# Side-chain swaps in a minibinder against a bacterial DUF86 domain-containing protein

Target, a bacterial DUF86 domain-containing protein: MEADQLGRLRDILEAARLIARYVANTSENAFLGDTQKQDAVIRRLEIIGEATAHLNENTRREVPALPFRKMRGMRNIVAHEYANVNLKIVWEVATVHVPEVCAALEQFFARQEE

Starting binder: MPKFENVENYSIKELAEMLSYFYNEVEKHGKLSKEELEAIKKILPQLKRAIKKLQKEIDENPEKYADDDEAEFKLMFLGFVYRELKRLLKKFQ

Computed backbone of the complex, before any changes:
């Protein structure tokens, strides 16, 4: 795997870990009322989606546990005039789907260190 | 209550408007009416068909959808709307 691709995977893992920290010990209701935390999570989802778009086919084959298609879709999570809907999907992605990304990359990098 | 017909062809905006309607009804009344619960029962299979159709289309046409982040988001959003309406049905039925 090229150094550029490894760097993108590390950027994705860092963003996923930050999302996990931002939503740790936070209820859904607290998240829906915290604009600063909302913006931080949305920004990290955009970073994940952007970095994912630059992963080549060889990288995707080397990390088959990553949900690449869902990760690309994360870039399009935008706050629109339906805030009570948009923020709830942001919450679901941050608490359900991002942990899947985090686990896959943690497992991948653990194997690389053997 | 709005008439939610042909939901399987809804745009992301129409799906969001529909879900927002049910959220607002719960906030306003603390519950959903019998008519609203019956509407959700009719909506859920349409969403399931839309999910299957879009997933199949994406899977069968990887070059067409290689750079189509909006299609991937729509698939994710459809799944989200389906789960949310199913949750509301279970809670208030």
């Amino acid at each position: 795997m090229e150094a550029d691709q490894l760097g993108r995977l590390r950027d994705i893992l860092e963003a996923a870990r930050l999302i996990a920290r931002y939503v740790a010990n936070t209820s859904e209701n607290a998240f829906l009322g915290d604009t600063q935390k909302q913006d931080a999570v949305i920004r990290r989802l955009e970073i994940i989606g952007e970095a994912t778009a630059h992963l080549n086919e060889n990288t995707r084959r080397e990390v088959p546990a990553l949900p690449f298609r869902k990760m690309r879709g994360m870039r399009n999570i935008v706050a629109h005039e339906y805030a009570n809907v948009n923020l709830k999907i942001v919450w679901e992605v941050a608490t359900v789907h991002v942990p899947e990304v985090c686990a896959a990359l943690e497992q991948f990098f653990a194997r690389q260190e053997e | 209550m709005p008439k939610f017909e042909n939901v399987e062809n809804y745009s992301i905006k129409e799906l969001a408007e529909m879900l927002s309607y049910f959220y607002n009804e719960v906030e306003k009344h603390g519950k959903l009416s019998k008519e609203e619960l019956e509407a959700i029962k009719k909506i859920l299979p349409q969403l399931k068909r839309a999910i299957k159709k879009l997933q199949k289309e994406i899977d069968e046409n990887p070059e067409k959808y290689a750079d189509d982040d909006e299609a991937e988001f729509k698939l994710m959003f459809l799944g989200f709307v389906y789960r949310e309406l199913k949750r509301l049905l279970k809670k208030f039925q």

Every structure described here, and every gain, loss or tie, was computed rather than measured.

## 1. E17I and F73M

With E17I and F73M, predicted affinity was lower than for the starting binder. In the binder's first helix, Glu17 had hydrogen-bonded to and packed against target Tyr82, whereas isoleucine made no lasting contact. In the third helix, Met73 kept phenylalanine's contacts with target Asn76 and Ile77 but traded Gly73 for His80. Either swap could have been responsible.

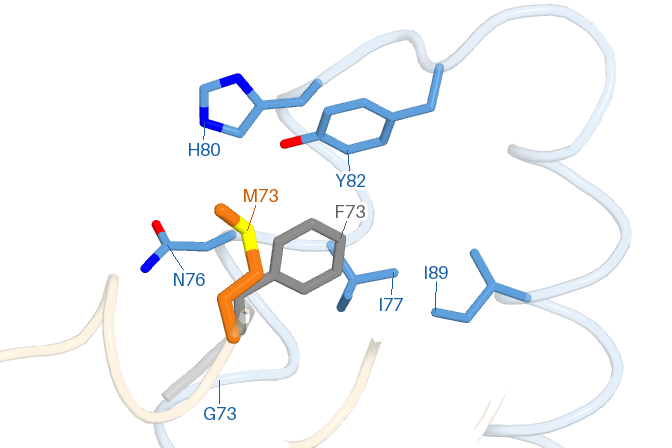
F73M beside target Gly73, Asn76, Ile77 and His80, with the old side chain gray, the new one orange and target residues blue. These views use one predicted model apiece and draw its polar contacts as dashes; a bond that most other predictions lack is treated as absent in the text.

## 2. E72D

E72D raised predicted affinity. Binder Glu72, in the third helix, had packed against target Arg69 and formed a salt bridge with it. Aspartate kept these interactions and also paired with target Arg72, suggesting that the shorter acid sat better between the arginines. This variant became the best design so far.

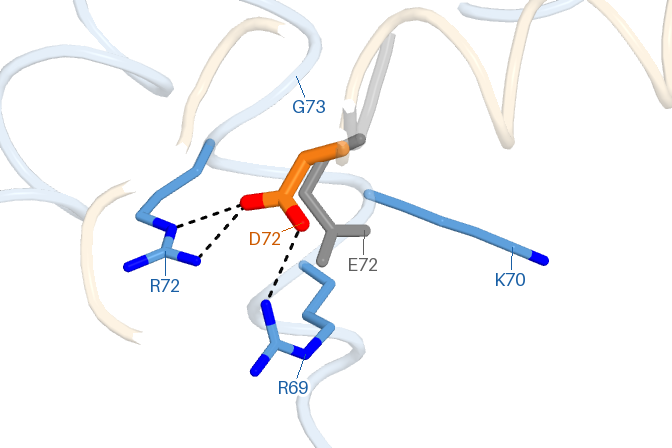
E72D with target Arg69, Lys70, Arg72 and Gly73.

## 3. F77W

F77W was expected to hurt binding. Like phenylalanine, tryptophan at this third-helix position rested on target Val85 and Ile89, but binder Phe73 lost touch with target Gly73. The larger ring found no new partner and may have nudged the helix. Phe77 stayed.

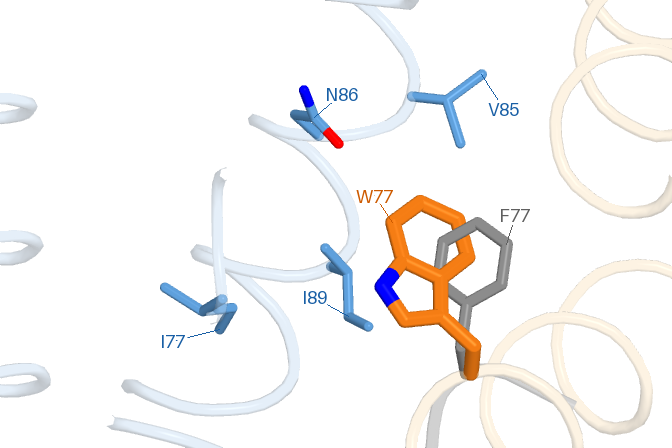
F77W with target Ile77, Val85, Asn86 and Ile89.

## 4. F80E

Predicted affinity was much lower with F80E. Binder Phe80, also in the third helix, had lain against target Lys88, Ile89 and Glu92. The variant could not be placed reliably on the target, so its contacts were unknown. Replacing a hydrophobic ring with a negative charge near Glu92 was a plausible cause.

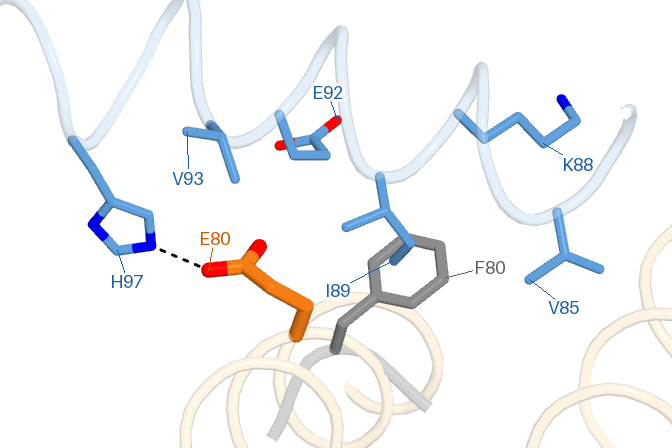
F80E with target Lys88, Ile89, Glu92 and their neighbors.

## 5. F80M

F80M also lowered predicted affinity. Methionine reached the same target residues as phenylalanine, while binder Glu17 lost its hold on target Tyr82. A flexible chain may have filled this site less well than a flat ring, letting the binder shift.

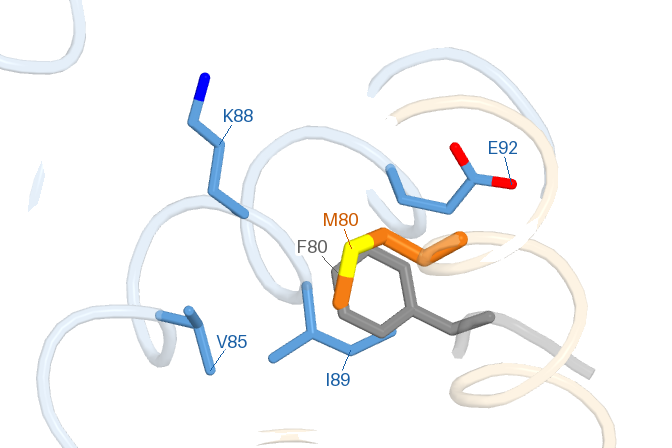
F80M with target Val85, Lys88, Ile89 and Glu92.

## 6. I58L and M76L

Together, I58L and M76L were expected to help. Binder Leu58, in the second helix, packed against target Arg69 as isoleucine had. Leu76, in the third, kept methionine's contact with target Val93 and exchanged Gly73 for Lys70.

Around target Arg69, binder Asp59 gained a salt bridge and Leu75 added packing, although Tyr65 lost a backbone hydrogen bond. Binder Asp67 also lost its salt bridge to target Arg72. The rearrangement may have been a net benefit, but neither swap could be credited alone. Both were carried forward.

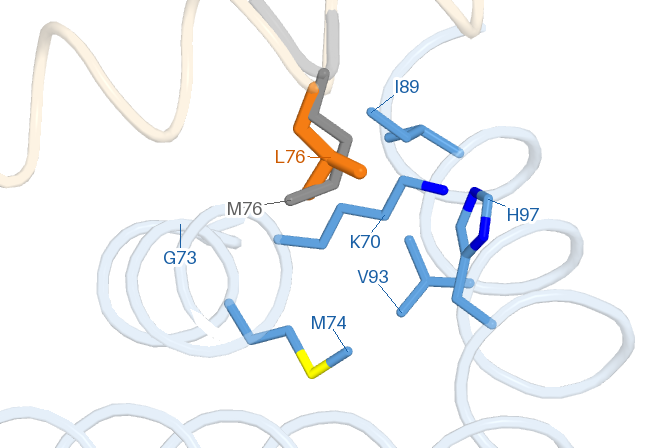
M76L with target Lys70, Gly73, Met74 and Val93.

## 7. D69N and F80D

Combining D69N with F80D gave far lower predicted affinity than the best design so far. Binder Asp69, in the third helix, had formed salt bridges with target Arg72 and Arg75, which neutral asparagine only grazed. Asp80 gained a hydrogen bond to target His97 but left Lys88 and brought its charge close to Glu92. Lost attraction and added repulsion could both have contributed.

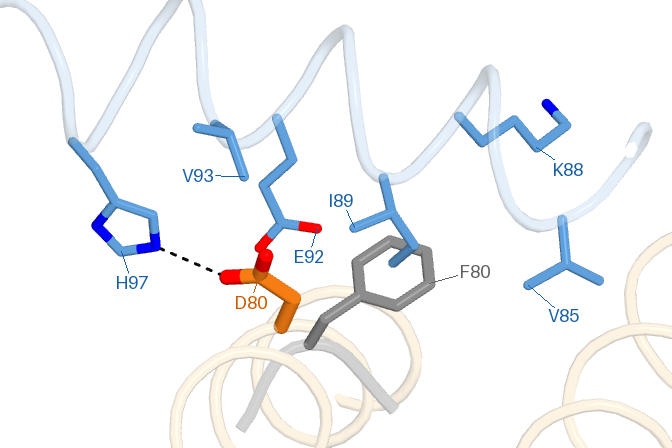
F80D with target Lys88, Ile89, Glu92 and His97.

## 8. E17A and S20W

The pair E17A and S20W was expected to hurt. In the binder's first helix, Ala17 gave up glutamate's hydrogen bond and packing with target Tyr82. Trp20 leaned on target Asn84, which serine had only brushed in the best design so far. Binder Ile12 and Phe73 picked up contacts with Tyr82, but the added packing apparently did not compensate.

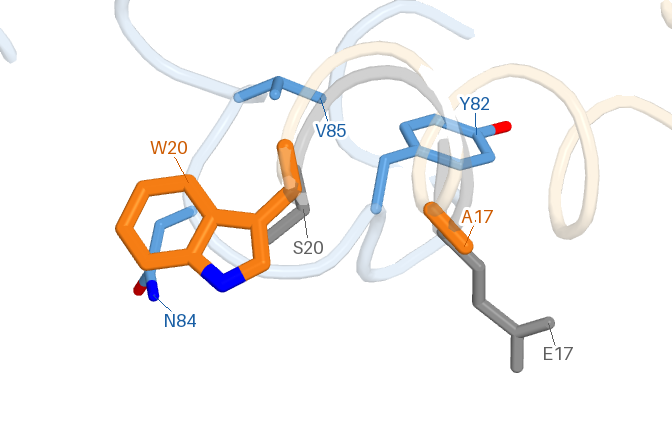
S20W and E17A with target Tyr82, Asn84 and Val85.

## 9. E84D

Predicted affinity fell with E84D. Binder Glu84, in the third helix, had made only marginal contact with target Lys88, and aspartate made no persistent contact. So small a difference did not explain the result well, though aspartate's weaker preference for helices may have mattered.

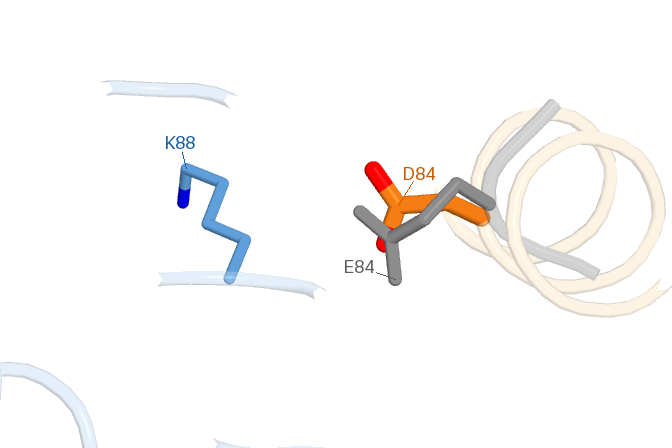
E84D with target Lys88.

## 10. E17Q and F73K

With E17Q and F73K, predicted affinity was higher. Binder Gln17 still packed against target Tyr82, though without glutamate's hydrogen bond. Lys73 gave up phenylalanine's packing on target Gly73, Asn76 and Ile89, kept Ile77, and hydrogen-bonded to the backbone of Asn76. Lysine plausibly suited this loop because its carbon chain can pack while its tip donates hydrogen bonds.

In the binder's first helix, Lys13 gained a salt bridge to target Glu81, and Ser20 and Asn24 hydrogen-bonded to target Asn84. The swaps' separate effects were unknown, and both entered the best design so far.

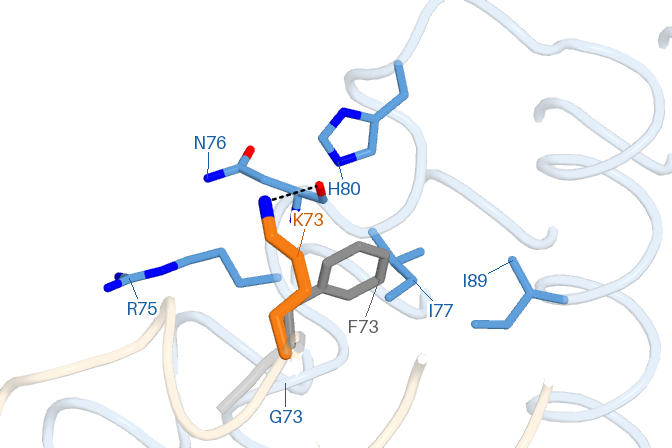
F73K with target Gly73, Asn76, Ile77 and Ile89.

## 11. L19V and F80Y

L19V with F80Y was expected to hurt considerably. Binder Val19, in the first helix, still touched target Val85, and Tyr80 kept phenylalanine's partners. However, binder Ser20, Tyr23 and Asn24 lost their interactions with target Asn84. Either the shorter side chain or the added hydroxyl might have altered how the first helix sat.

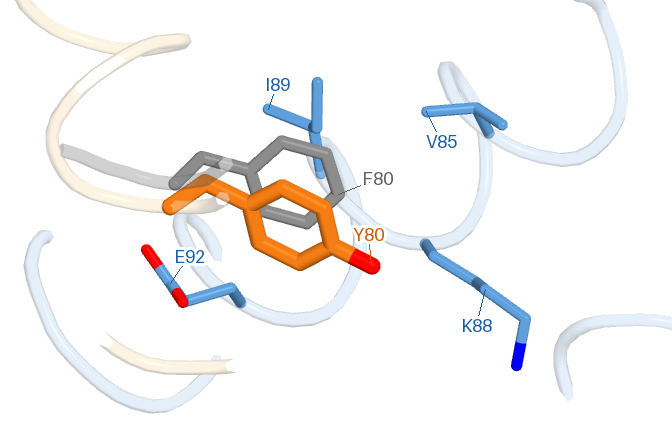
F80Y with target Val85, Lys88, Ile89 and Glu92.

## 12. D72W

D72W sharply lowered predicted affinity. Binder Asp72 had nestled against target Arg69 and Arg72, forming a salt bridge with the latter. The variant yielded no trustworthy model of the complex, but a bulky, uncharged ring probably made a poor substitute for a small acid among arginines.

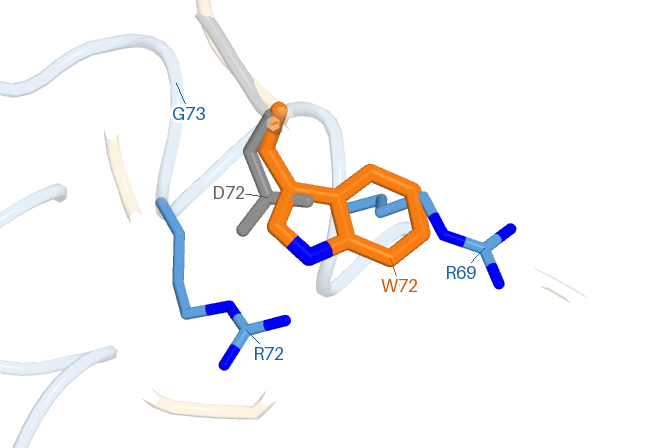
D72W, with the variant laid onto the earlier design's pose, beside target Arg69, Arg72 and Gly73.

## 13. L19W and Y65M

Predicted affinity was far lower with L19W and Y65M. Binder Trp19 kept leucine's contact with target Val85 and added Lys88. In a binder loop, Met65 made a backbone hydrogen bond to target Arg72, which tyrosine had scarcely touched. Yet binder Lys13 lost its salt bridge, and Ser20 lost target Tyr82 and Asn84. Tryptophan's bulk may have displaced the first helix, though Y65M could have shared the blame.

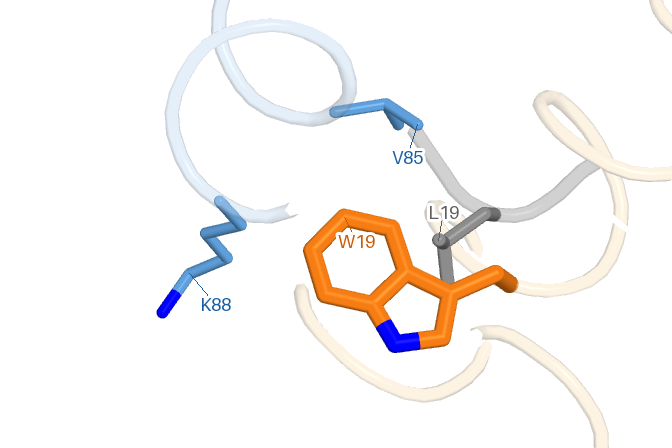
L19W with target Val85 and Lys88.

## 14. Q17F

Q17F left predicted affinity about the same. Phenylalanine packed against target Tyr82 just as binder Gln17 had, suggesting that this contact accepted polar and aromatic side chains alike. Gln17 was retained.

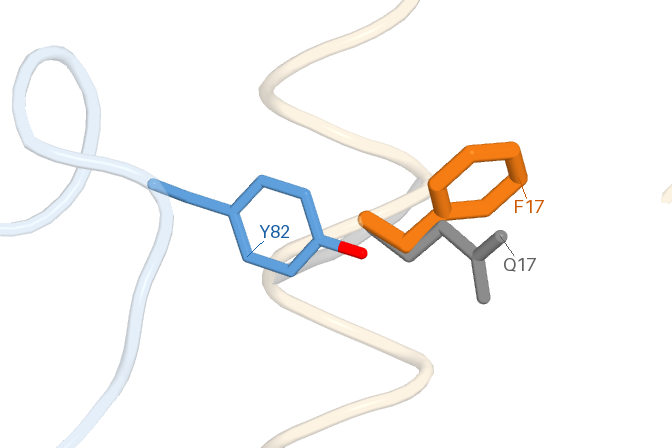
Q17F with target Tyr82.

## 15. F80L

F80L was expected to hurt badly. Leucine still touched target Lys88, Ile89 and Glu92, but binder Phe77 lost target Val85, and binder Ser20 and Asn24 lost their hydrogen bonds to target Asn84. As with methionine, being hydrophobic was apparently not enough, and the phenyl ring's shape may have helped seat both helices.

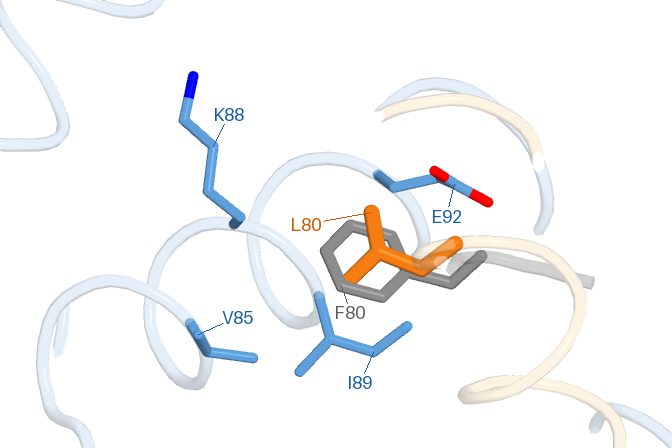
F80L with target Val85, Lys88, Ile89 and Glu92.

## 16. Y23E and K73T

Y23E and K73T together gave much lower predicted affinity. Binder Tyr23, in the first helix, had covered target Asn84, Val85 and Lys88, whereas glutamate offered only a salt bridge to Lys88. Thr73 moved lysine's hydrogen bond from the backbone of target Asn76 to that of Gly73 and lost Ile77. The binder's first helix also lost contacts with target Glu81 and Tyr82. The new polar interactions seemingly could not replace what was lost.

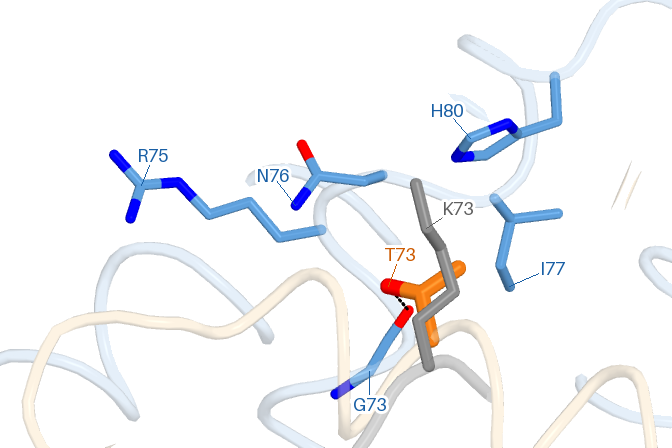
K73T with target Gly73, Asn76 and Ile77.

## What the predictions favor for this target

The best design overall was variant 10, carrying E17Q, I58L, E72D, F73K and M76L. Its interface was modelled with confidence, and its predicted affinity was far higher than at the start.

Final binder: MPKFENVENYSIKELAQMLSYFYNEVEKHGKLSKEELEAIKKILPQLKRAIKKLQKELDENPEKYADDDEADKKLLFLGFVYRELKRLLKKFQ

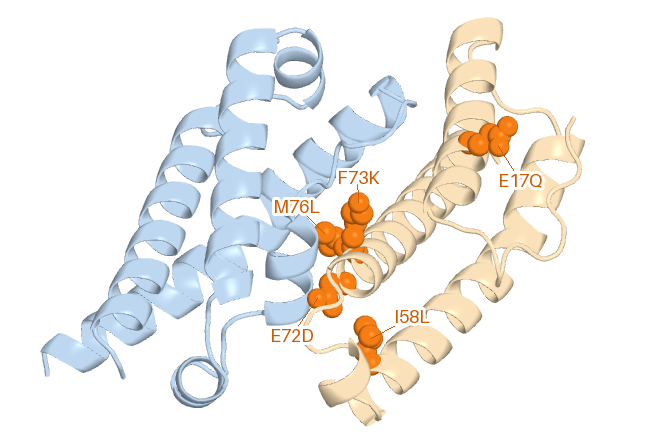
The final complex, with the target pale blue, the binder pale orange and the side chains that differ from the start as orange spheres.

The predictions favor a hydrophobic center over target Val85, Lys88 and Ile89, supplied by binder Leu19, Tyr23, Phe77 and Phe80. Phenylalanine outperformed every alternative tried at binder positions 77 and 80, although some were tested alongside other swaps.

Against target Arg69, Arg72 and Arg75, they favor acids: binder Asp59, Asp69 and Asp72, with the clearest evidence at position 72. Binder Leu58 and Leu76 pack nearby, and were favored as a pair.

Along the target's loop, the preferred design uses Lys73 to reach the Asn76 backbone and Ile77, Lys13 to pair with Glu81, and a side chain at position 17, glutamine or phenylalanine, that stays against Tyr82. Binder Ser20 and Asn24 supply hydrogen bonds to target Asn84.

The predictions argue against an acid at binder position 80, near target Glu92, against tryptophan at 72 or 77, and against shortening Glu84. They also suggest caution with any swap that keeps its own contacts but loosens the binder's first helix from target Tyr82 and Asn84.